Target, a Peptidase A2 domain-containing protein from Bacteria: MKICVHDGLPFTKVLLKHRGRSVEVDRILIDSGSAGTVFDVDELAKIDLLPELNDVIRTVFGIGGTEFVVEKNIDQISLMSLELKNFPIEIGSVDYGFEMKGILGFNFLVRTKAVIDLGQLRIYSGKAGD

Starting nanobody, the first template: QVQLQESGGGLVQAGGSLRLSCAASGRTYSIFNMGWFRQAPGKEREFVATVSLYMDSTVYADFVKGRFTLSRDNAKNMVYLQMNSLKPEDTAVYYCGAARRFRLSRSESAYAYWGQGTQVTVSS

Co-folded model of the target and the binder:
Amino acid sequence: MKICVHDGLPFTKVLLKHRGRSVEVDRILIDSGSAGTVFDVDELAKIDLLPELNDVIRTVFGIGGTEFVVEKNIDQISLMSLELKNFPIEIGSVDYGFEMKGILGFNFLVRTKAVIDLGQLRIYSGKAGD
Amino acid sequence: QVQLQESGGGLVQAGGSLRLSCAASGRTYSIFNMGWFRQAPGKEREFVATVSLYMDSTVYADFVKGRFTLSRDNAKNMVYLQMNSLKPEDTAVYYCGAARRFRLSRSESAYAYWGQGTQVTVSS
Repeated sequence: MKICVHDGLPFTKVLLKHRGRSVEVDRILIDSGSAGTVFDVDELAKIDLLPELNDVIRTVFGIGGTEFVVEKNIDQISLMSLELKNFPIEIGSVDYGFEMKGILGFNFLVRTKAVIDLGQLRIYSGKAGD
Repeated sequence: QVQLQESGGGLVQAGGSLRLSCAASGRTYSIFNMGWFRQAPGKEREFVATVSLYMDSTVYADFVKGRFTLSRDNAKNMVYLQMNSLKPEDTAVYYCGAARRFRLSRSESAYAYWGQGTQVTVSS
């Protein structure tokens, strides 16, 4: 899978599936320094994955202080062969002063055994067969 | 893509009460906080109160402490500002704002959507 560099940062596309609906989301930041995987609420609305009153609320700690996010499970998230089912994602605004639609975090990268090859600007599975 | 409509303003004697309402419509799933600001003639818009739509968390400006109560009805996409013990200096246009960020803020720059305002006039 190709990594696209924008504003000096690595971006990719992911495919999201939920309840029979799907959307491909571009401008996803690859961030191994983020514990969670986050998507903008407007993109998740396209697959009817919306925050609800009784959803789990999680605290996220950052340099600017404490932030809260809504957590929901998505049926499937994939980046080519890197695929997880019933995966916890965070819903919020991803407006950090530049164009992005979400963050592909450490929880996805470690569970898919991702390899981020910065020399060739590619991301792929590090697992070779079983 | 979120519309806000205020109501409940009017003329009231000092010491009286009013209840302001703000109805949100449209893509209400995209907002996380709703709050109230006010603007008196010749003054800048100032923060009054704000509430999280998902948490039991409310913040008030110091000048309204104990006199105003902000509440919400998420099923109706409504927030309410109960204003008691009104003073002539509370006279202003009151604006409802909605924020796309989860963090509560006293800054008007944090609010992406605004209503047209409702006039509150407190007479001596």

The site on the target mixes greasy and acidic surface. Ile57, Phe68, Val69, Val70 and Ile91 lie on strands, next to Thr66 and Glu67. Val41, Asp42 and Ala45 are helical, while Asp40, Leu50, Pro51, Glu52, Leu53, Gly92, Ser93, Val94 and Asp95 sit in loops. Residues are counted sequentially along each chain, not by an antibody scheme.

Every structure here is a model, and each verdict on binding is a forecast drawn from how that modelled interface scores, not a measurement. "The template" means the best design so far. The starting template has no pose the modelling can trust, so its contacts cannot be read.

## p.Arg27Glu

Q: Could you possibly give me your verdict on p.Arg27Glu, in the binder's CDR1: a help, a hindrance, or neither for binding the target? The contacts of Arg27 in the template are unknown.

A: Neither, really; predicted binding is about the same, and the template stays. The new Glu27 sits close to the target's Asp42, and two negative charges should repel. Without a trusted starting pose, the contacts don't explain why the forecast stays flat.

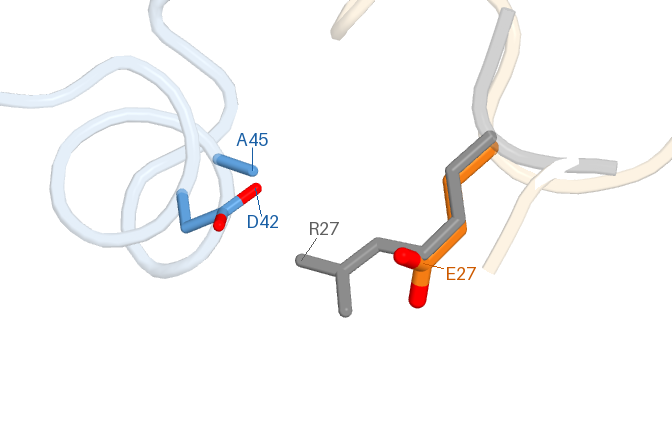
Close-up of p.Arg27Glu, with the old side chain in gray, the new one in orange and the target's Asp42 and Ala45 in blue. Throughout, dashed lines are the polar contacts of just the one model drawn; the discussion ignores those that don't recur across predictions.

## p.Leu53Ile/p.Phe102Leu

Q: True or false: p.Leu53Ile/p.Phe102Leu makes the binder a weaker binder of the target? The first substitution is in CDR2, the second in CDR3, and neither old residue has a readable contact.

A: False; it is predicted to become a stronger binder, and this variant is the new template. The binder's Leu102 now packs against the target's Ile57, Phe68 and Val69, while its Ile53 only grazes the target's Leu53. A flexible, greasy leucine plausibly suits that greasy patch, though the two substitutions are not separated.

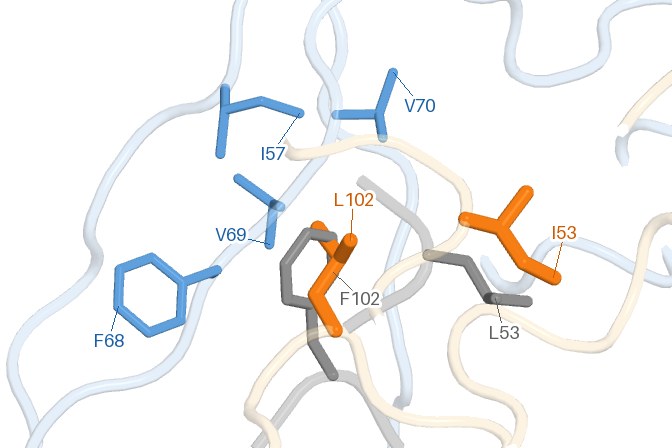
Close-up of p.Phe102Leu and p.Leu53Ile, with the target's Ile57, Phe68, Val69 and Val70.

## p.Ser30Met/p.Tyr54Trp

Q: Would p.Ser30Met/p.Tyr54Trp be a step backward for this binder? In the template, Ser30 in CDR1 just brushes the target's Val41 and Asp42, and Tyr54 in CDR2 packs against its Pro51, Glu52 and Leu53.

A: Yes, predicted binding worsens greatly, and the template is kept. The model no longer gives a trustworthy pose, so no new contacts can be read. Both new side chains are larger, and the added bulk may fit poorly, but which one matters is unknown.

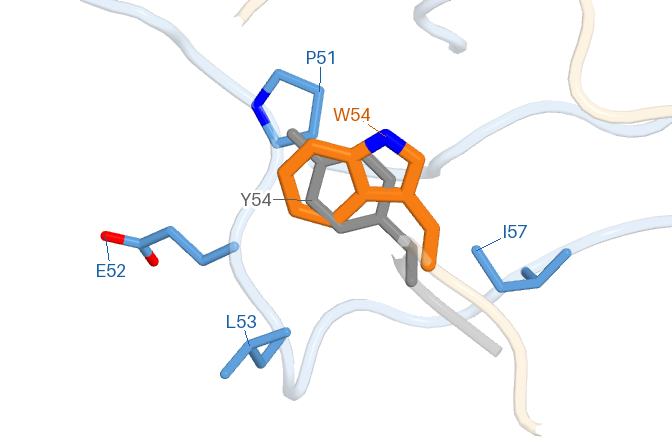
Close-up of p.Tyr54Trp, with the target's Pro51, Glu52, Leu53 and Ile57.

## p.Arg101Ser

Q: Is p.Arg101Ser, in CDR3, deleterious to binding of the target? Arg101 forms a salt bridge with the target's Glu67.

A: No, it is predicted to be neutral, and the template does not change. Ser101 is short and uncharged, so the salt bridge is gone and only a glancing contact with Glu67 remains. The bridge may add little overall in this model.

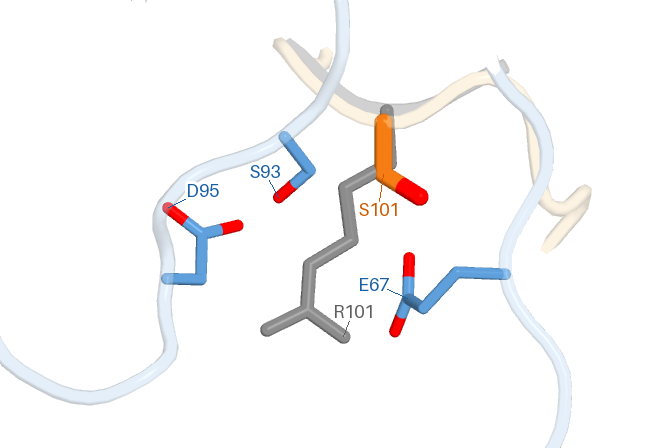
Close-up of p.Arg101Ser, with the target's Glu67, Ser93 and Asp95.

## p.Tyr29Glu

Q: For binding to the target, is the p.Tyr29Glu variant an upgrade or a downgrade? Tyr29, in CDR1, packs against the target's Ala45 and Leu50.

A: A downgrade, and a large one by prediction; the template stands. The pose is no longer reliable, so Glu29's own contacts are unknown. A likely reason is that a charged side chain is a poor replacement for an aromatic ring resting on greasy residues.

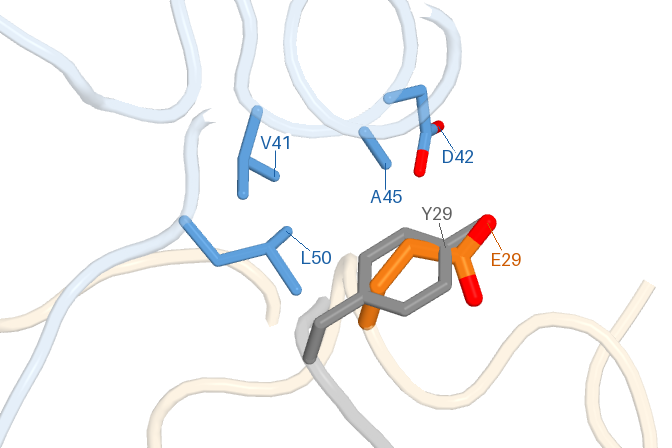
Close-up of p.Tyr29Glu, with the target's Val41, Asp42, Ala45 and Leu50.

## p.Ser30Ala/p.Leu104Pro

Q: Would p.Ser30Ala/p.Leu104Pro be considered an affinity-maturing change? Ser30 brushes the target's Val41 and Asp42; Leu104, in CDR3, has no steady contact with the target.

A: Yes, it is predicted to mature affinity, by a large margin, and it becomes the template. Ala30 keeps the same light touch and Pro104 still makes no steady contact. The gains appear elsewhere: the binder's Met55 now packs on the target's Phe68, and its Leu102 reaches Val70. Proline's rigidity may help hold the CDR3 loop in shape, but the pair cannot be split.

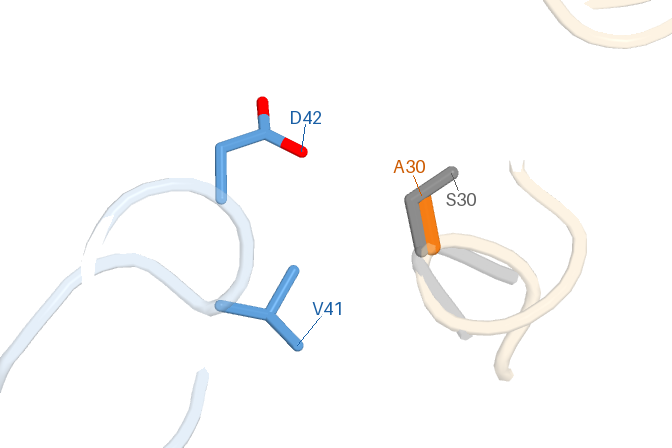
Close-up of p.Ser30Ala, with the target's Val41 and Asp42.

## p.Tyr54Asp/p.Leu102Ile

Q: Could you give me your verdict on p.Tyr54Asp/p.Leu102Ile: a help, a hindrance, or neither? Tyr54 packs against the target's Pro51, Glu52 and Leu53, and Leu102 against its Ile57, Phe68, Val69 and Val70.

A: A hindrance, with predicted binding far worse; the template is unchanged. No dependable pose remains to show new contacts. Asp54 would bring a negative charge to where the tyrosine met the target's Glu52, a plausible source of repulsion, but Ile102 may share the blame.

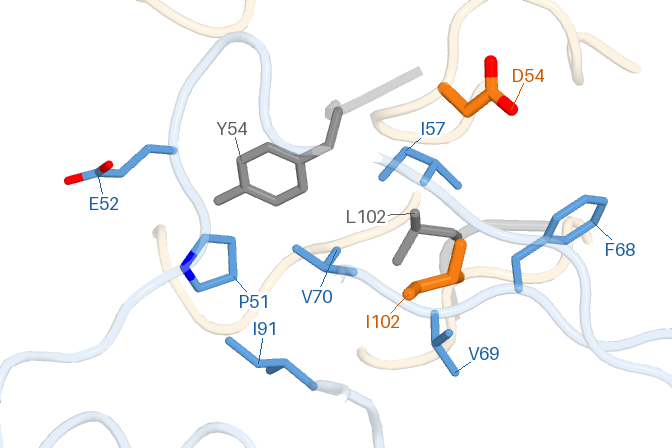
Close-up of p.Leu102Ile and p.Tyr54Asp, with target residues including Pro51, Glu52, Ile57, Phe68, Val69 and Val70.

## p.Arg103Phe

Q: True or false: p.Arg103Phe, in CDR3, makes the binder a weaker binder of the target? Arg103's side chain hydrogen-bonds to the backbone of the target's Thr66 and packs on its Phe68.

A: True, it is predicted to become weaker, so the template remains. Phe103 still packs on the target's Phe68, but its side chain cannot hydrogen-bond, which may be the cost. The binder's Leu102 also loses its contact with the target's Val70.

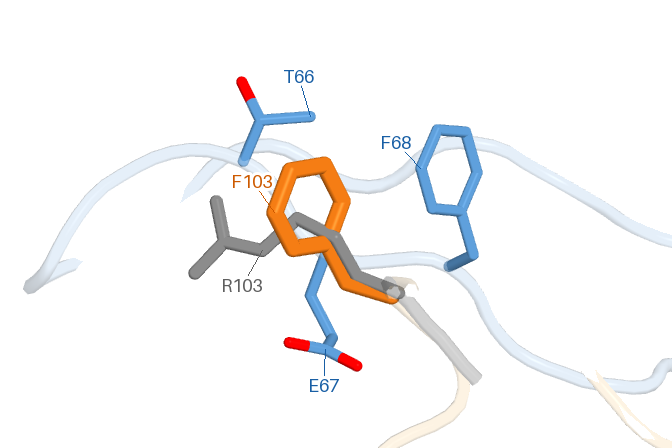
Close-up of p.Arg103Phe, with the target's Thr66, Glu67 and Phe68.

## p.Arg100Asn/p.Arg101Lys

Q: Would p.Arg100Asn/p.Arg101Lys be a step backward for this binder? In CDR3, Arg100 forms salt bridges with the target's Asp40 and Asp42; Arg101 bridges to its Glu67 and packs on its Ser93.

A: No, more like standing still: predicted binding is about the same, and the template is retained. Asn100, which has no charge, merely skims the target's Gly92. Lys101 keeps the packing on Ser93 but not the salt bridge, and the binder's Phe32 loses the target's Val41. These losses don't explain so flat a forecast.

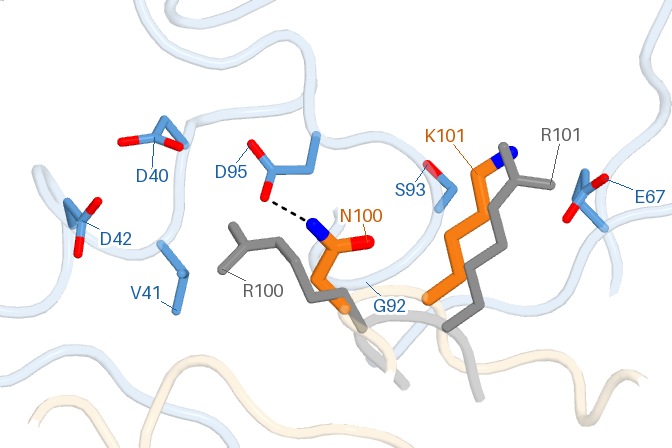
Close-up of p.Arg100Asn and p.Arg101Lys, with target residues including Asp40, Asp42, Glu67, Gly92 and Ser93.

## p.Ala30Met/p.Arg103His

Q: Is p.Ala30Met/p.Arg103His deleterious to binding of the target? Ala30 lightly touches the target's Val41 and Asp42, and Arg103 hydrogen-bonds to the backbone of Thr66 and packs on Phe68.

A: Yes, deleterious by prediction, and the template holds. Met30 packs on the target's Asp42, and His103 keeps Phe68 but loses the hydrogen bond. Elsewhere, the binder's Phe32 lets go of the target's Val41 and its Arg100 loses the bridge to Asp42. A greasy methionine against an acidic residue is a doubtful match, though the effects are not separated.

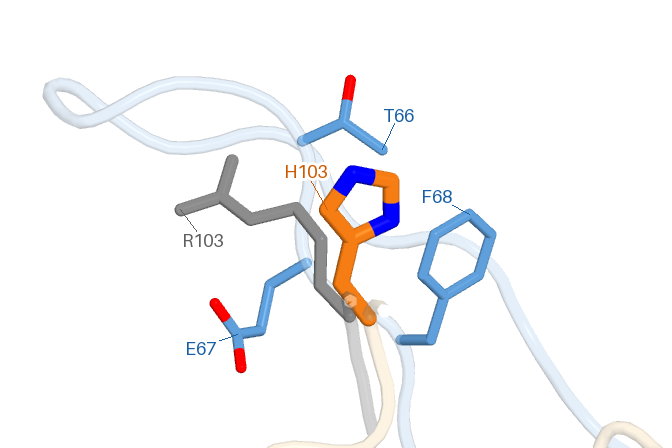
Close-up of p.Arg103His, with the target's Thr66, Glu67 and Phe68.

## p.Tyr29Phe/p.Tyr54Phe

Q: For binding to the target, is the p.Tyr29Phe/p.Tyr54Phe variant an upgrade or a downgrade? Tyr29 packs on the target's Val41, Asp42, Ala45 and Leu50 and hydrogen-bonds to Asp42; Tyr54 packs on its Pro51, Glu52 and Leu53.

A: A downgrade, by prediction, and the template is not replaced. Phe29 keeps Asp42, Ala45 and Leu50 but loses Val41 and the hydrogen bond. Phe54 keeps its three partners and adds Val70. The binder's Asn74 and Leu102 lose the target's Leu53 and Val70 respectively. Both substitutions remove a polar hydroxyl, which may matter at either position.

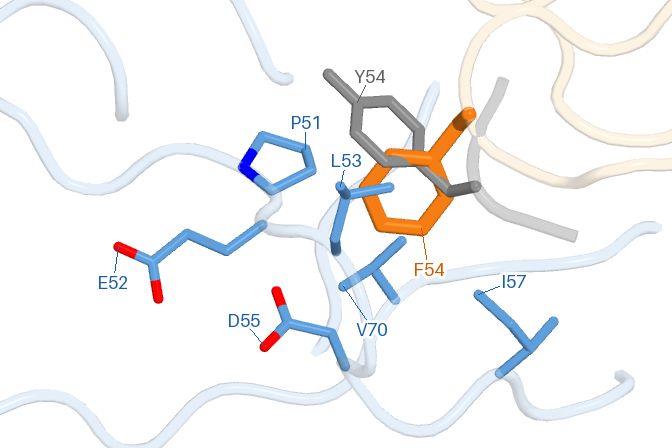
Close-up of p.Tyr54Phe, with target residues including Pro51, Glu52, Leu53 and Val70.

## p.Met55Phe/p.Arg101Gly

Q: Would p.Met55Phe/p.Arg101Gly be considered an affinity-maturing change? Met55, in CDR2, packs on the target's Ile57 and Phe68; Arg101 bridges to its Glu67 and packs on its Ser93.

A: No, it is predicted to erode affinity severely, and the template carries on. The model gives no pose firm enough to read contacts from. Phenylalanine is stiffer and bulkier than methionine and may fit badly, but glycine at 101 could equally be responsible.

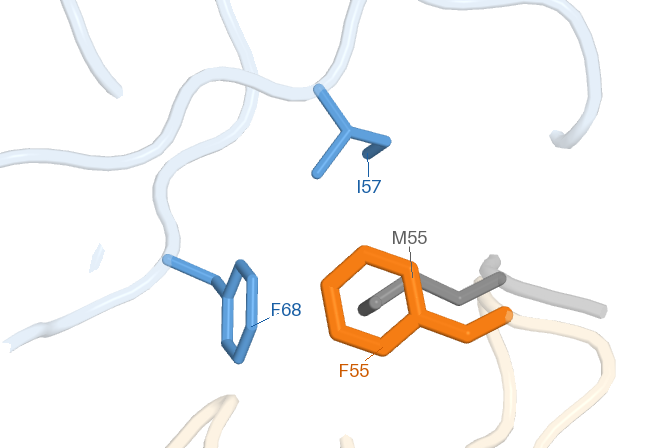
Close-up of p.Met55Phe, with the target's Ile57 and Phe68.

## p.Tyr29Ser/p.Arg103Lys

Q: What is your verdict on p.Tyr29Ser/p.Arg103Lys: a help, a hindrance, or neither? Tyr29 packs on the target's Val41, Asp42, Ala45 and Leu50 and hydrogen-bonds to Asp42; Arg103 hydrogen-bonds to Thr66's backbone and packs on Phe68.

A: A hindrance, and predicted binding is far worse; the template survives. The whole pose shifts. Ser29 hydrogen-bonds to the target's Glu52, while Lys103 keeps both old contacts and adds a salt bridge with Glu67. The binder's Arg27 gains bridges to Asp48 and Glu52 and packs on Leu50, but its Phe32 loses Val41 and its Tyr54 loses Pro51 and Glu52. Serine is probably too small to replace tyrosine's packing, though the pair is not separated.

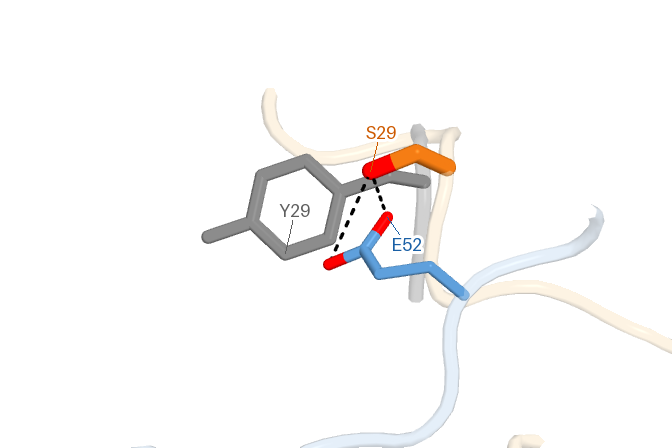
Close-up of p.Tyr29Ser, the old binder laid onto the new pose, with the target's Glu52.

## p.Phe32Tyr

Q: True or false: p.Phe32Tyr, in CDR1, makes the binder a weaker binder of the target? Phe32 packs on the target's Val41 and Pro51.

A: True, it is predicted to become weaker, and the template is left as it was. Tyr32 keeps Pro51 but loses Val41. The binder's Arg100 also drops its bridges to the target's Asp40 and Asp42, and its Leu102 loses Ile57. The added polar hydroxyl may sit poorly in greasy surroundings.

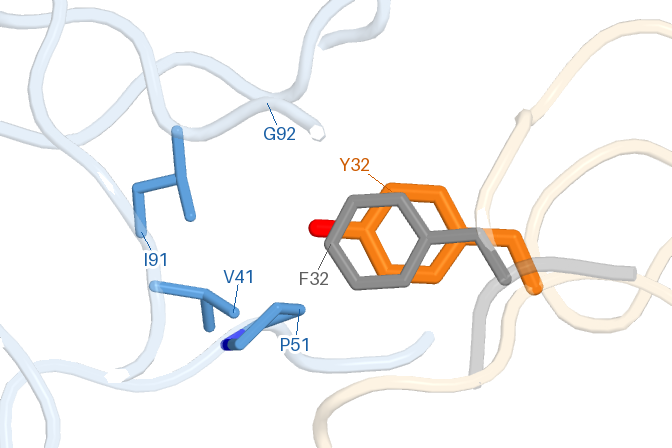
Close-up of p.Phe32Tyr, with the target's Val41, Pro51, Ile91 and Gly92.

## p.Asn33Ser

Q: Would p.Asn33Ser, in CDR1, be a step backward for this binder? Asn33 has no steady contact with the target.

A: No, a step forward: binding is predicted to improve, and this variant becomes the template. Ser33 makes no steady contact either, so the contacts don't explain the gain. An indirect effect within the binder is possible.

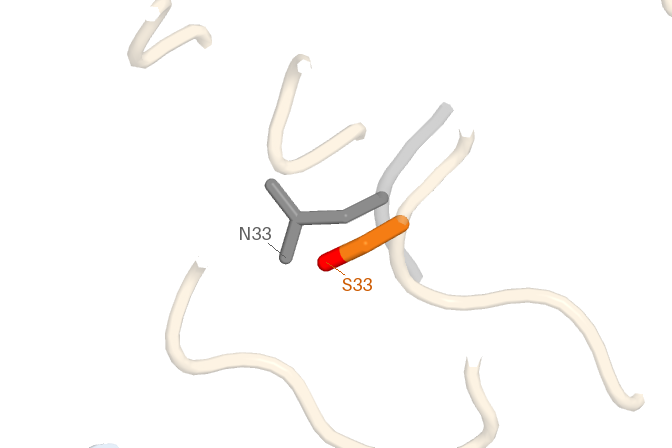
Close-up of p.Asn33Ser, where no target residue is close enough to be drawn.

## p.Tyr54Leu

Q: Is p.Tyr54Leu deleterious to binding of the target? Tyr54 packs on the target's Pro51, Glu52, Leu53 and Val70.

A: Yes, strongly deleterious by prediction, and the template stays in place. Leu54 only skims the same four residues, and the binder's Asn74 and Leu102 lose the target's Leu53 and Val70. Leucine is smaller and has no aromatic ring, which probably leaves too little surface for packing.

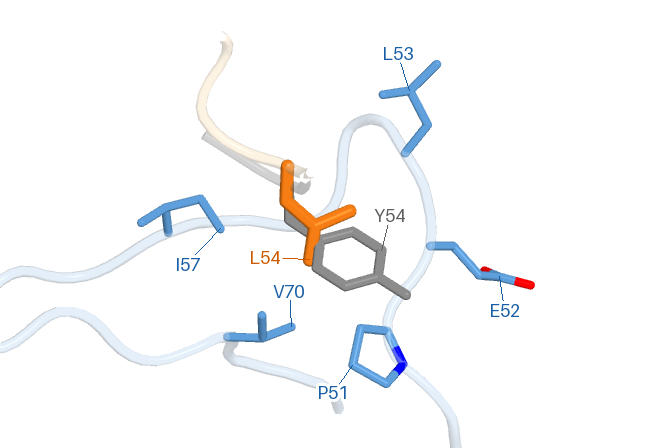
Close-up of p.Tyr54Leu, with target residues including Pro51, Glu52, Leu53 and Val70.

## The final design

The best design overall is the p.Asn33Ser variant, which also carries Ala30, Ile53, Leu102 and Pro104. It is predicted to bind far better than the start, with moderate confidence in its interface.

Final nanobody: QVQLQESGGGLVQAGGSLRLSCAASGRTYAIFSMGWFRQAPGKEREFVATVSIYMDSTVYADFVKGRFTLSRDNAKNMVYLQMNSLKPEDTAVYYCGAARRLRPSRSESAYAYWGQGTQVTVSS

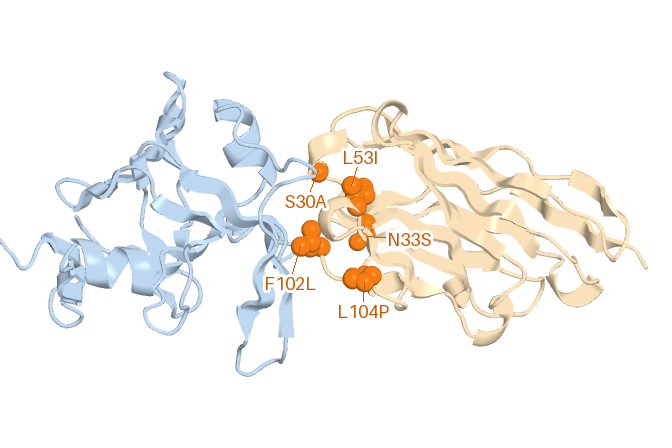
The whole final complex, with the target in pale blue, the binder in pale orange and the side chains that differ from the start as orange spheres.

## What this target wants from a binder

The predictions favor aromatic side chains at the binder's 29, 32 and 54. Tyrosine at 29 packs beside the target's Ala45 and Leu50 and hydrogen-bonds to Asp42; glutamate there is strongly disfavored, and phenylalanine and serine fare badly in pairs. Position 32 prefers phenylalanine to tyrosine. At 54, leucine alone costs a great deal, while tryptophan, aspartate and phenylalanine fail only alongside other changes.

Leucine at 102 appears to suit the greasy patch of Ile57, Phe68, Val69 and Val70, and methionine at 55 adds packing on Phe68, though neither was tested alone. Arginine at 103 is favored over phenylalanine; in the final model it packs on Phe68, with no hydrogen bond to Thr66 seen.

The acidic rim invites positive charge, and the final model has salt bridges from Arg27, Arg100 and Arg101. Yet replacing these arginines often left the forecast flat, so the bridges look less decisive than the packing. Small residues seem to suit position 30, as methionine appears only in losing pairs. Serine at 33, and perhaps proline at 104, show that a residue without steady target contact can still matter.

What to avoid, then, is acid at 29, loss of the ring at 54 and added polarity at 32.